The starting design was a helical minibinder of 89 residues, modelled against a nuclear transport factor 2 family protein from a Chloroflexota bacterium. All structures and binding effects were computed rather than measured, and could be mistaken.

Target sequence: MTPPEQVLNFFASGSTDPDAKEKLAPMNWYGNDAMWVILPPGGEMVGRLFDKIPPYRMRYGTVFWQARRLDGAAIATPQPMGPADVGFQAGGPGFSERGCWEVTYTLDGQDPLRFVLKVR

Starting binder sequence: SNEKLLEEVMKANSPEEMIEKFKDKLSKEDLIELLEFMKEKLKELGVEKFIDKAISEIRNKGLTIEEAIRALYKVVEAAQKLRYIVEFS

Predicted starting complex, target first:
């Protein structure tokens, strides 16, 4: 998906790389009116870059997330992220076990953003 | 150790989580030491200016331990954001 320009500008801000926005634009952006994330290629959480999936909030609020394992019975509900204003929310899911997980982010209980991650 | 502490702070999901975890364990001096360690370990990310700002605030503004941890969290936030440009490009 193509994120709003404000999201690209925020992620590029503070960088000394003059090509920062050009490097960010082709990433695997996924979002809705409330939040945007960069998803790992193929949904695979590999390396340190994709050990968390931090959301960008489009408005003030608390990001709540849940995760359930699709190939098992495990459920994870971490501590909420926020409340805070428009912007990047450091953090994201920490998974107790490997597997295929369905993650749902909400902003103040609204606008669910749902994606699948493969935790290796 | 500062290596283990860095791993823990980079996992935090909010400043409130960091505060709850560390306010009774770390002094402001410990936070400054960690920030100096981060300057070395994260220098490829270009976060030095964010780190210097945090150290200056902790040293010069009479922050509570909670406020100092929030300043550290801002550095963690910047580091997580800048990784996309440096490590994925």
């Amino acid at each position: 998906m193509t994120p709003p320009e404000q999201v690209l500008n925020f992620f590029a801000s503070g960088s000394t790389d003059p090509d920062a926005k050009e490097k960010l634009a082709p990433m695997n952006w996924y979002g809705n009116d409330a939040m945007w994330v960069i998803l790992p290629p193929g949904g695979e959480m590999v390396g340190r870059l994709f050990d968390k999936i931090p959301p960008y909030r489009m408005r003030y609020g608390t990001v709540f997330w849940q995760a359930r394992r699709l190939d098992g019975a495990a459920i994870a509900t971490p501590q909420p992220m926020g409340p805070a204003d428009v912007g990047f929310q450091a953090g994201g899911p920490g998974f107790s076990e490997r597997g295929c997980w369905e993650v749902t982010y909400t902003l103040d209980g609204q606008d669910p953003l749902r994606f699948v991650l493969k935790v290796r | 150790s500062n290596e283990k502490l860095l791993e823990e702070v980079m996992k935090a999901n909010s400043p409130e989580e960091m505060i709850e975890k560390f306010k009774d364990k770390l002094s402001k001096e410990d936070l400054i030491e960690l920030l100096e360690f981060m300057k070395e370990k994260l220098k490829e990310l270009g976060v030095e200016k964010f780190i210097d700002k945090a150290i200056s605030e902790i040293r010069n503004k009479g922050l509570t331990i909670e406020e100092a941890i929030r300043a550290l969290y801002k550095v963690v936030e910047a580091a997580q954001k800048l990784r996309y440009i440096v490590e994925f490009s």

The binder engaged the target mainly through helix 5. Its Tyr84 and Phe88 lay against a hydrophobic surface that included target Met27, Leu49 and Phe50, while its Glu77, Gln80 and Lys81 bordered target Phe88. Binder Lys11, in helix 1, and Asn13, in the following loop, hydrogen-bonded to target Lys52. Each candidate was made from the incumbent, the best design to that point, and compared with it.

## Candidate 1: Asn13Glu/Arg83Tyr

Binder Asn13 hydrogen-bonded to target Lys52, Gln89 and Gly92. Arg83, in helix 5, contacted target Arg48 and formed a salt bridge with Asp51. The pair was judged a loss for predicted binding and was dropped. Glu13 lacked the bonds to target Lys52 and Gly92, and Tyr83 exchanged the salt bridge for packing on target Phe50. Either polar loss could have been responsible.

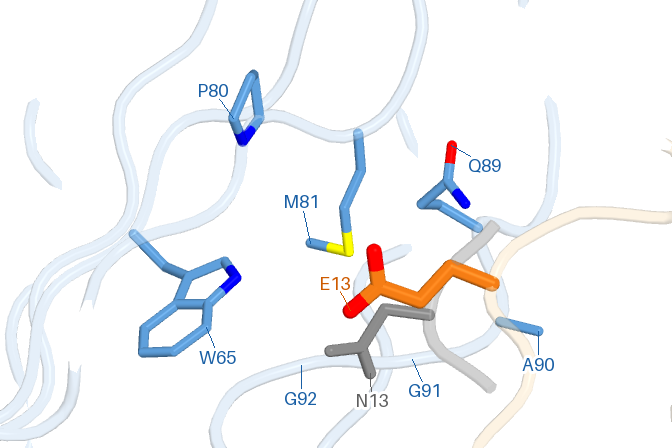
Asn13Glu near target Met81, Gln89 and Gly91, with the old side chain in gray, the new one in orange and target residues in blue. In every panel, a dashed line is a polar contact in that particular model; the description keeps to bonds found in a majority of the models.

## Candidate 2: Ile85Met

Binder Ile85, in helix 5, rested on target Asp17, Ala20 and Leu24. After Ile85Met, the binder was predicted to bind much as before, and the incumbent stood. Methionine kept these contacts and reached target Lys23, suggesting that this partly polar patch accepted either hydrophobic shape.

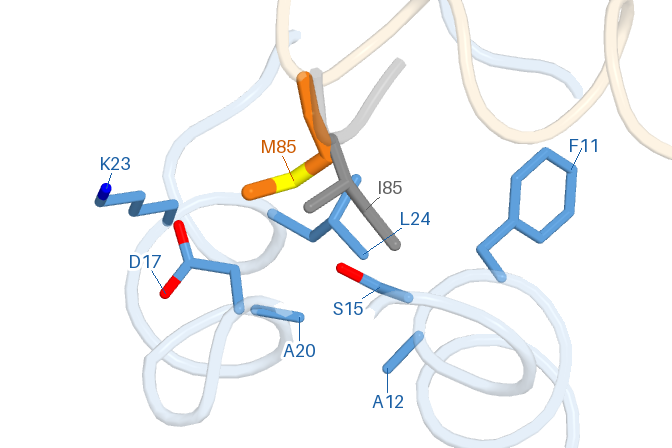
Ile85Met with target Asp17, Ala20, Lys23 and Leu24.

## Candidate 3: Tyr73Glu

Binder Tyr73, in helix 5, hydrogen-bonded to target Gln89 and the backbone of Ala90. Tyr73Glu left an about equally good binder in the model and was not retained. Glutamate only grazed target Ala90, so the tyrosine's bonds apparently contributed little.

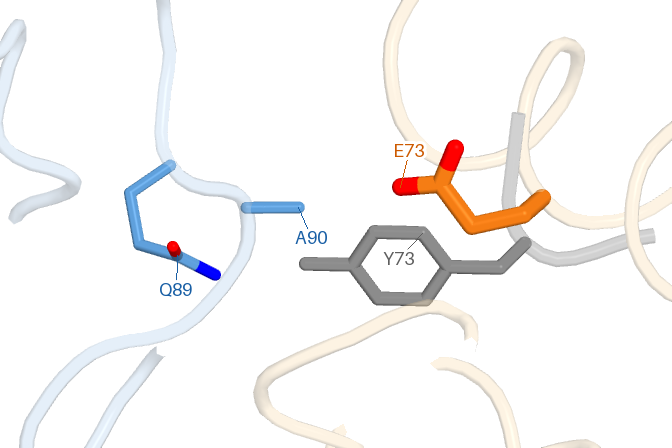
Tyr73Glu with target Gln89 and Ala90.

## Candidate 4: Lys11Ser

Binder Lys11 made a backbone hydrogen bond to target Lys52. With Lys11Ser, affinity was expected to hold steady, and the incumbent remained. Serine made only marginal contact with target Lys52, implying that neither the long side chain nor that bond was essential in this pose.

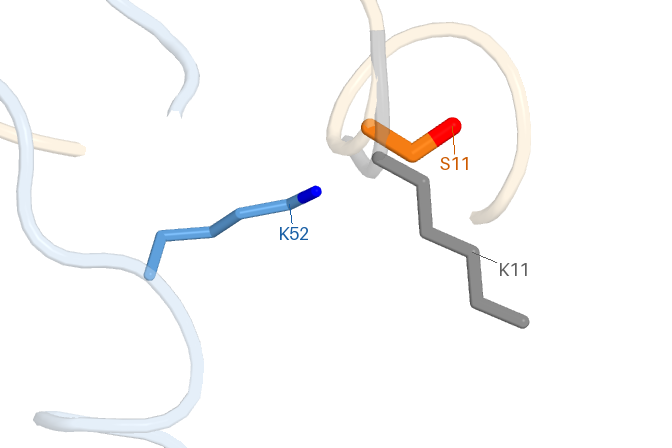
Lys11Ser with target Lys52.

## Candidate 5: Lys11Thr/Glu77Ala

Binder Lys11 was replaced again, together with Glu77, which lay against target Phe88. The pair was judged neutral for predicted binding and was set aside. Thr11 preserved the backbone bond to target Lys52 and Ala77 still touched target Phe88, although binder Asn13 lost some contacts. Neither original charge appeared necessary.

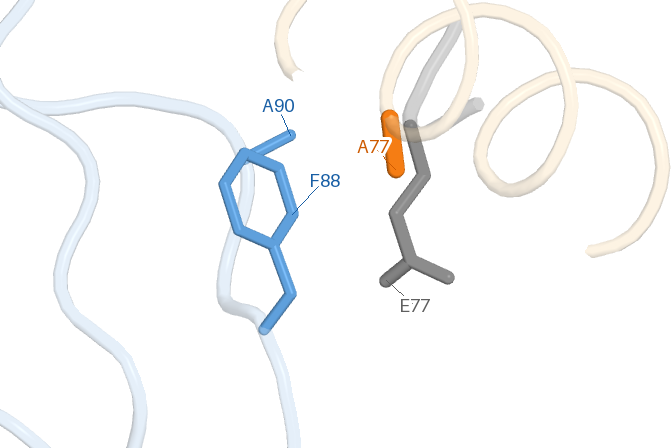
Glu77Ala with target Phe88 and Ala90.

## Candidate 6: Glu77Met

Binder Glu77, beside target Phe88, was next replaced alone. After Glu77Met, modelled binding was essentially unchanged, so glutamate stayed. Methionine added contact with target Ala90, but greater hydrophobicity seemed to bring little at this tolerant position.

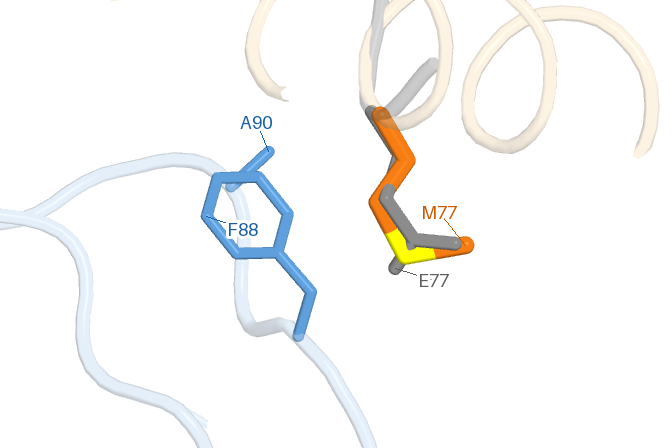
Glu77Met with target Phe88 and Ala90.

## Candidate 7: Leu82Ser/Tyr84Met

In helix 5, binder Leu82 touched target Ser15, and Tyr84 contacted target Phe11, Met27, Ile38, Leu49 and Phe50. The substitutions yielded a stronger predicted binder, which became the incumbent.

The pose shifted. Ser82 had no stable target contact, while Met84 kept target Phe11 and Ile38 and reached Pro54 and Phe88. Helix 1 now met the target through binder Leu6 on target Leu49 and binder Met10 on target Leu49 and Phe50. Flexible methionine may have let the binder settle where the rigid ring did not, but neither substitution was tested alone.

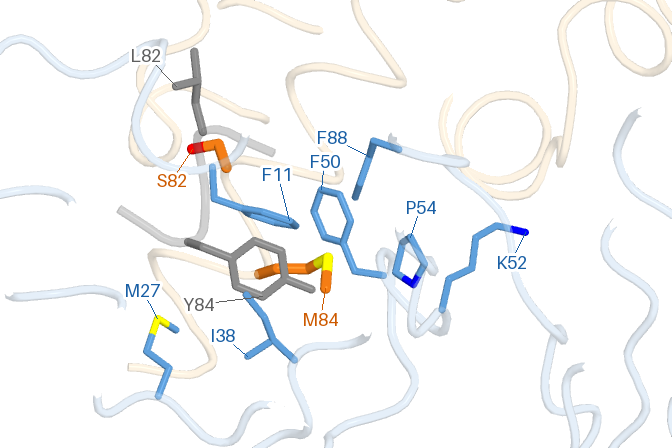
Tyr84Met and Leu82Ser with target Phe11, Ile38, Pro54 and Phe88.

## Candidate 8: Gln80Tyr

In the shifted pose, binder Gln80 of helix 5 lay among target Phe50, Phe88 and Ala90. With Gln80Tyr, affinity was expected to rise, and the substitution was carried forward. Tyrosine kept those neighbours and added target Lys52 and Pro54. Binder Ala12 also gained a backbone bond to target Lys52, and binder Arg83 bonded to the backbone of target Val46. A broad ring probably filled this space, lined by aromatic residues and proline, better than a slender amide.

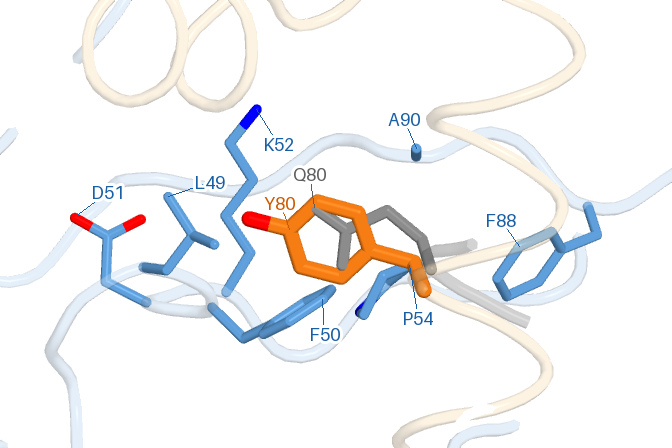
Gln80Tyr with target Phe50, Lys52, Pro54 and Phe88.

## Candidate 9: Glu7Gln/Leu42Arg

Binder Glu7, in helix 1, grazed target Leu49, and Leu42, in helix 3, packed against target Phe50. The pair was judged a large loss for predicted binding and was discarded. Both new residues only brushed target Leu49, and position 42 no longer supported target Phe50. Placing a charge at a hydrophobic contact was the likelier cause, though its effect was not isolated.

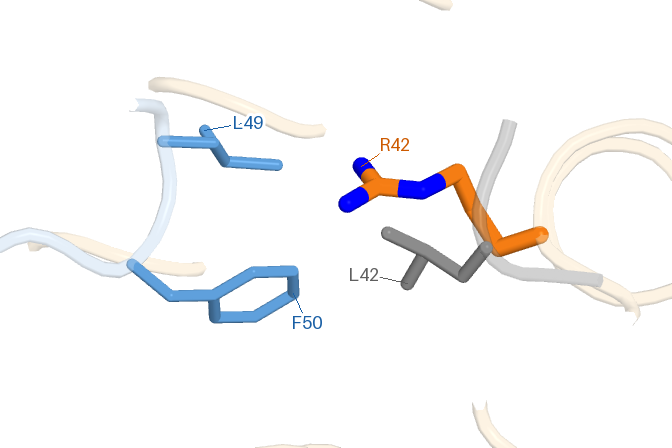
Leu42Arg with target Leu49 and Phe50.

## Candidate 10: Ala79Val/Phe88Tyr

In helix 5, binder Ala79 touched target Phe50, and binder Phe88 now sat against target Ile38, Leu39, Pro40, Pro41 and Ile53. After both substitutions, the binder was predicted to bind far more loosely, and the incumbent stood. Val79 still touched target Phe50, while Tyr88 lost target Ile53 and gained Met27. The backbone bonds from binder Met10 and Ala12 to target Lys52 disappeared. A hydroxyl in a nonpolar site, extra bulk at position 79, or both may have displaced the binder.

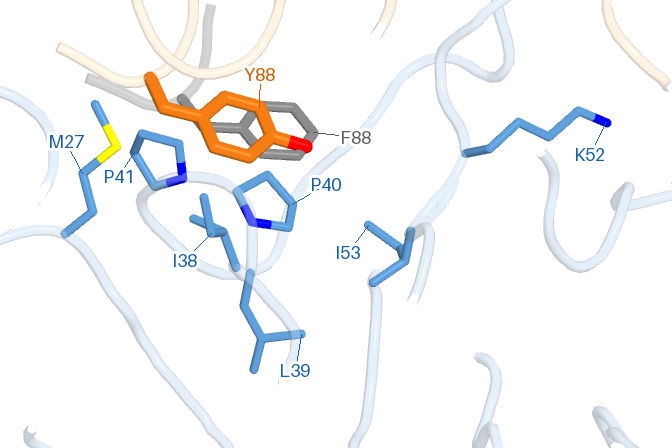
Phe88Tyr with target Met27, Ile38, Pro40, Pro41 and Ile53.

## Candidate 11: Asn13Asp/Phe88Gly

Binder Asn13 hydrogen-bonded to target Lys52 and the Gly92 backbone, while binder Phe88 occupied the site between target Ile38, Pro41 and Ile53. The substitutions left a far weaker predicted binder and were not kept. No reliable pose emerged, so new contacts could not be assigned. Aspartate lacks the amide's hydrogen-bond donor, and glycine both removes the ring and destabilizes helices, so either could have contributed.

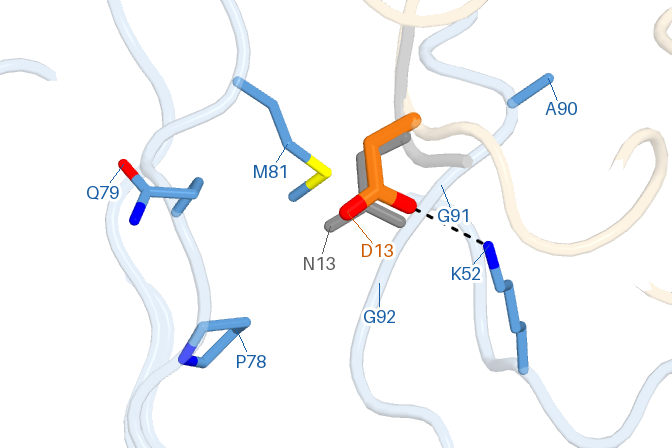
Asn13Asp with target Lys52, Gly91 and Gly92.

## Candidate 12: Glu7Lys

Binder Glu7 lay at the interface edge, in marginal contact with target Leu49. With Glu7Lys, affinity was expected to rise, and this candidate became the incumbent. Lysine was equally peripheral, and the only added contact was between binder Asn13 and target Gly92. The charge reversal may have acted indirectly, but the contacts did not explain the gain.

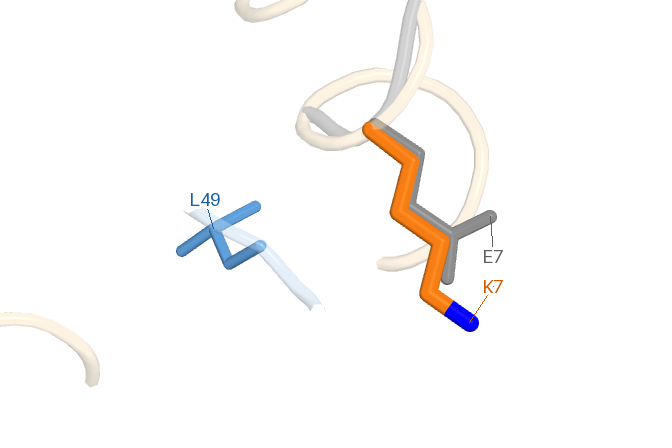
Glu7Lys with target Leu49.

## Candidate 13: Met84Ile

Binder Met84 contacted target Phe11, Ile38, Pro54 and Phe88. Met84Ile was judged a loss for predicted binding, and methionine stayed. Isoleucine kept target Phe11 and Ile38 but missed Pro54 and Phe88, as the original tyrosine had. The site therefore seemed to reward the reach of a flexible, unbranched chain beyond simple hydrophobicity.

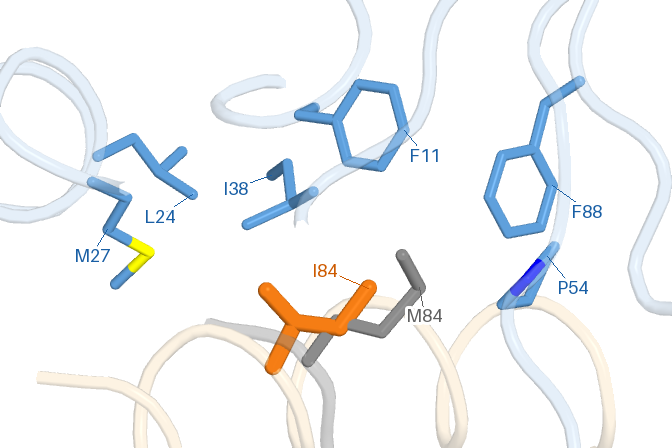
Met84Ile with target Phe11, Ile38, Pro54 and Phe88.

## Candidate 14: Asn13Leu

Binder Asn13 hydrogen-bonded to target Lys52, Gln89 and Gly92 and packed near Trp65 and Gly91. After Asn13Leu, modelled binding was far looser, and the substitution was dropped. Leucine touched target Met81 and kept the backbone bond to Gln89, but lost the other contacts. The backbone bonds from binder Met10, Lys11 and Ala12 to target Lys52 also vanished. The amide probably held this whole segment in place, a role consistent with the declines in the candidates carrying Glu13 or Asp13.

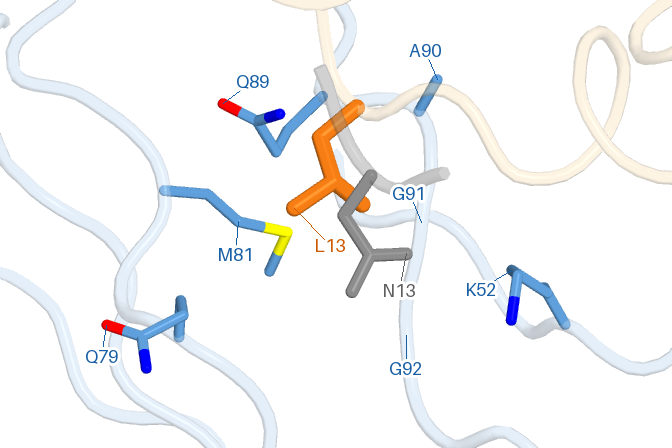
Asn13Leu with target Lys52, Met81, Gln89 and Gly92.

## Candidate 15: Phe88Leu

Binder Phe88 lay against target residues Ile38 through Pro41 and Ile53. Phe88Leu left a far weaker predicted binder and was not retained. Leucine only skimmed target Met27, Ile38 and Pro41, and binder Lys81 and Met84 lost contact with the target's own Phe88. Together with the tyrosine and glycine candidates, this suggested a need for a large, flat and wholly nonpolar side chain.

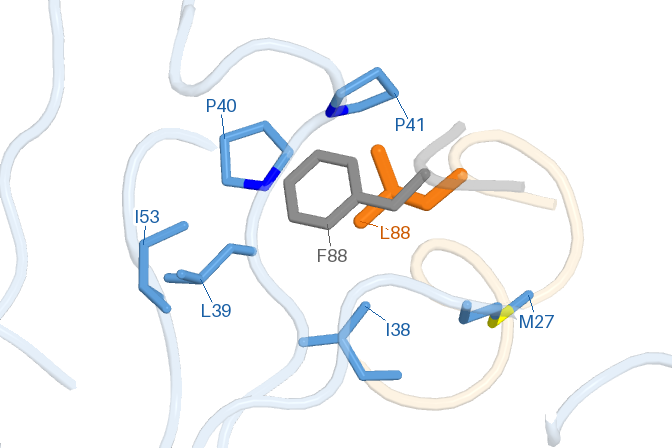
Phe88Leu with target Met27, Ile38, Pro41 and Ile53.

## Candidate 16: Lys81Tyr

Binder Lys81, in helix 5, packed along target Phe10, Phe11 and Phe88 and hydrogen-bonded to Ser13 and the Phe10 backbone. With Lys81Tyr, affinity was expected to fall sharply, and the incumbent stood. Tyrosine touched only target Phe11 and Gly14 and formed none of those bonds. Lysine probably fitted because its hydrocarbon stem could pass along the rings while its amine reached the oxygens beyond.

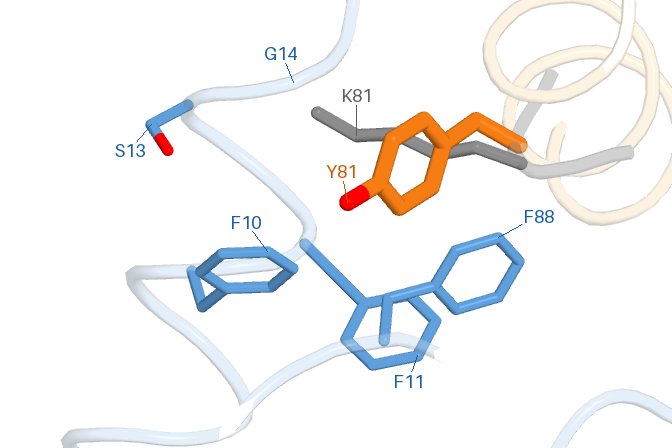
Lys81Tyr with target Phe10, Phe11, Ser13, Gly14 and Phe88.

## The resulting design and the target's preferences

The best design overall was candidate 12, carrying Glu7Lys/Gln80Tyr/Leu82Ser/Tyr84Met. It was predicted to bind far better than the starting design, with a confidently modelled interface.

Final binder sequence: SNEKLLKEVMKANSPEEMIEKFKDKLSKEDLIELLEFMKEKLKELGVEKFIDKAISEIRNKGLTIEEAIRALYKVVEAAYKSRMIVEFS

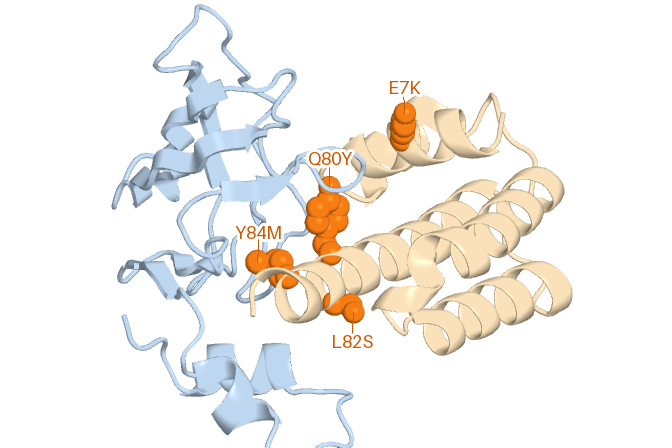
The final complex, with the target in pale blue, the binder in pale orange and the side chains that differ from the start as orange spheres.

The predictions favored closely fitted hydrophobic side chains on binder helix 5: tyrosine at position 80 between target Phe50, Pro54 and Phe88; flexible methionine at 84, spanning target Phe11, Ile38 and Pro54; and phenylalanine at 88 against target Ile38 through Pro41 and Ile53. They also favored keeping binder Lys81, which joined packing to hydrogen bonds at target Phe10 and Ser13, and binder Asn13, which bridged target Lys52 and Gly92 and appeared to support the neighbouring backbone bonds.

Lysine was preferred at binder position 7, for reasons that remained unclear. Positions 11, 73, 77 and 85 tolerated the replacements tried in the starting pose. The predictions argued against leucine at binder position 13 or 88, isoleucine at 84 and tyrosine at 81. Less certainly, because these came in pairs, they disfavored an acid at 13, tyrosine or glycine at 88, tyrosine at 83, and valine at 79 or arginine at 42, the two positions whose original nonpolar side chains helped enclose target Phe50.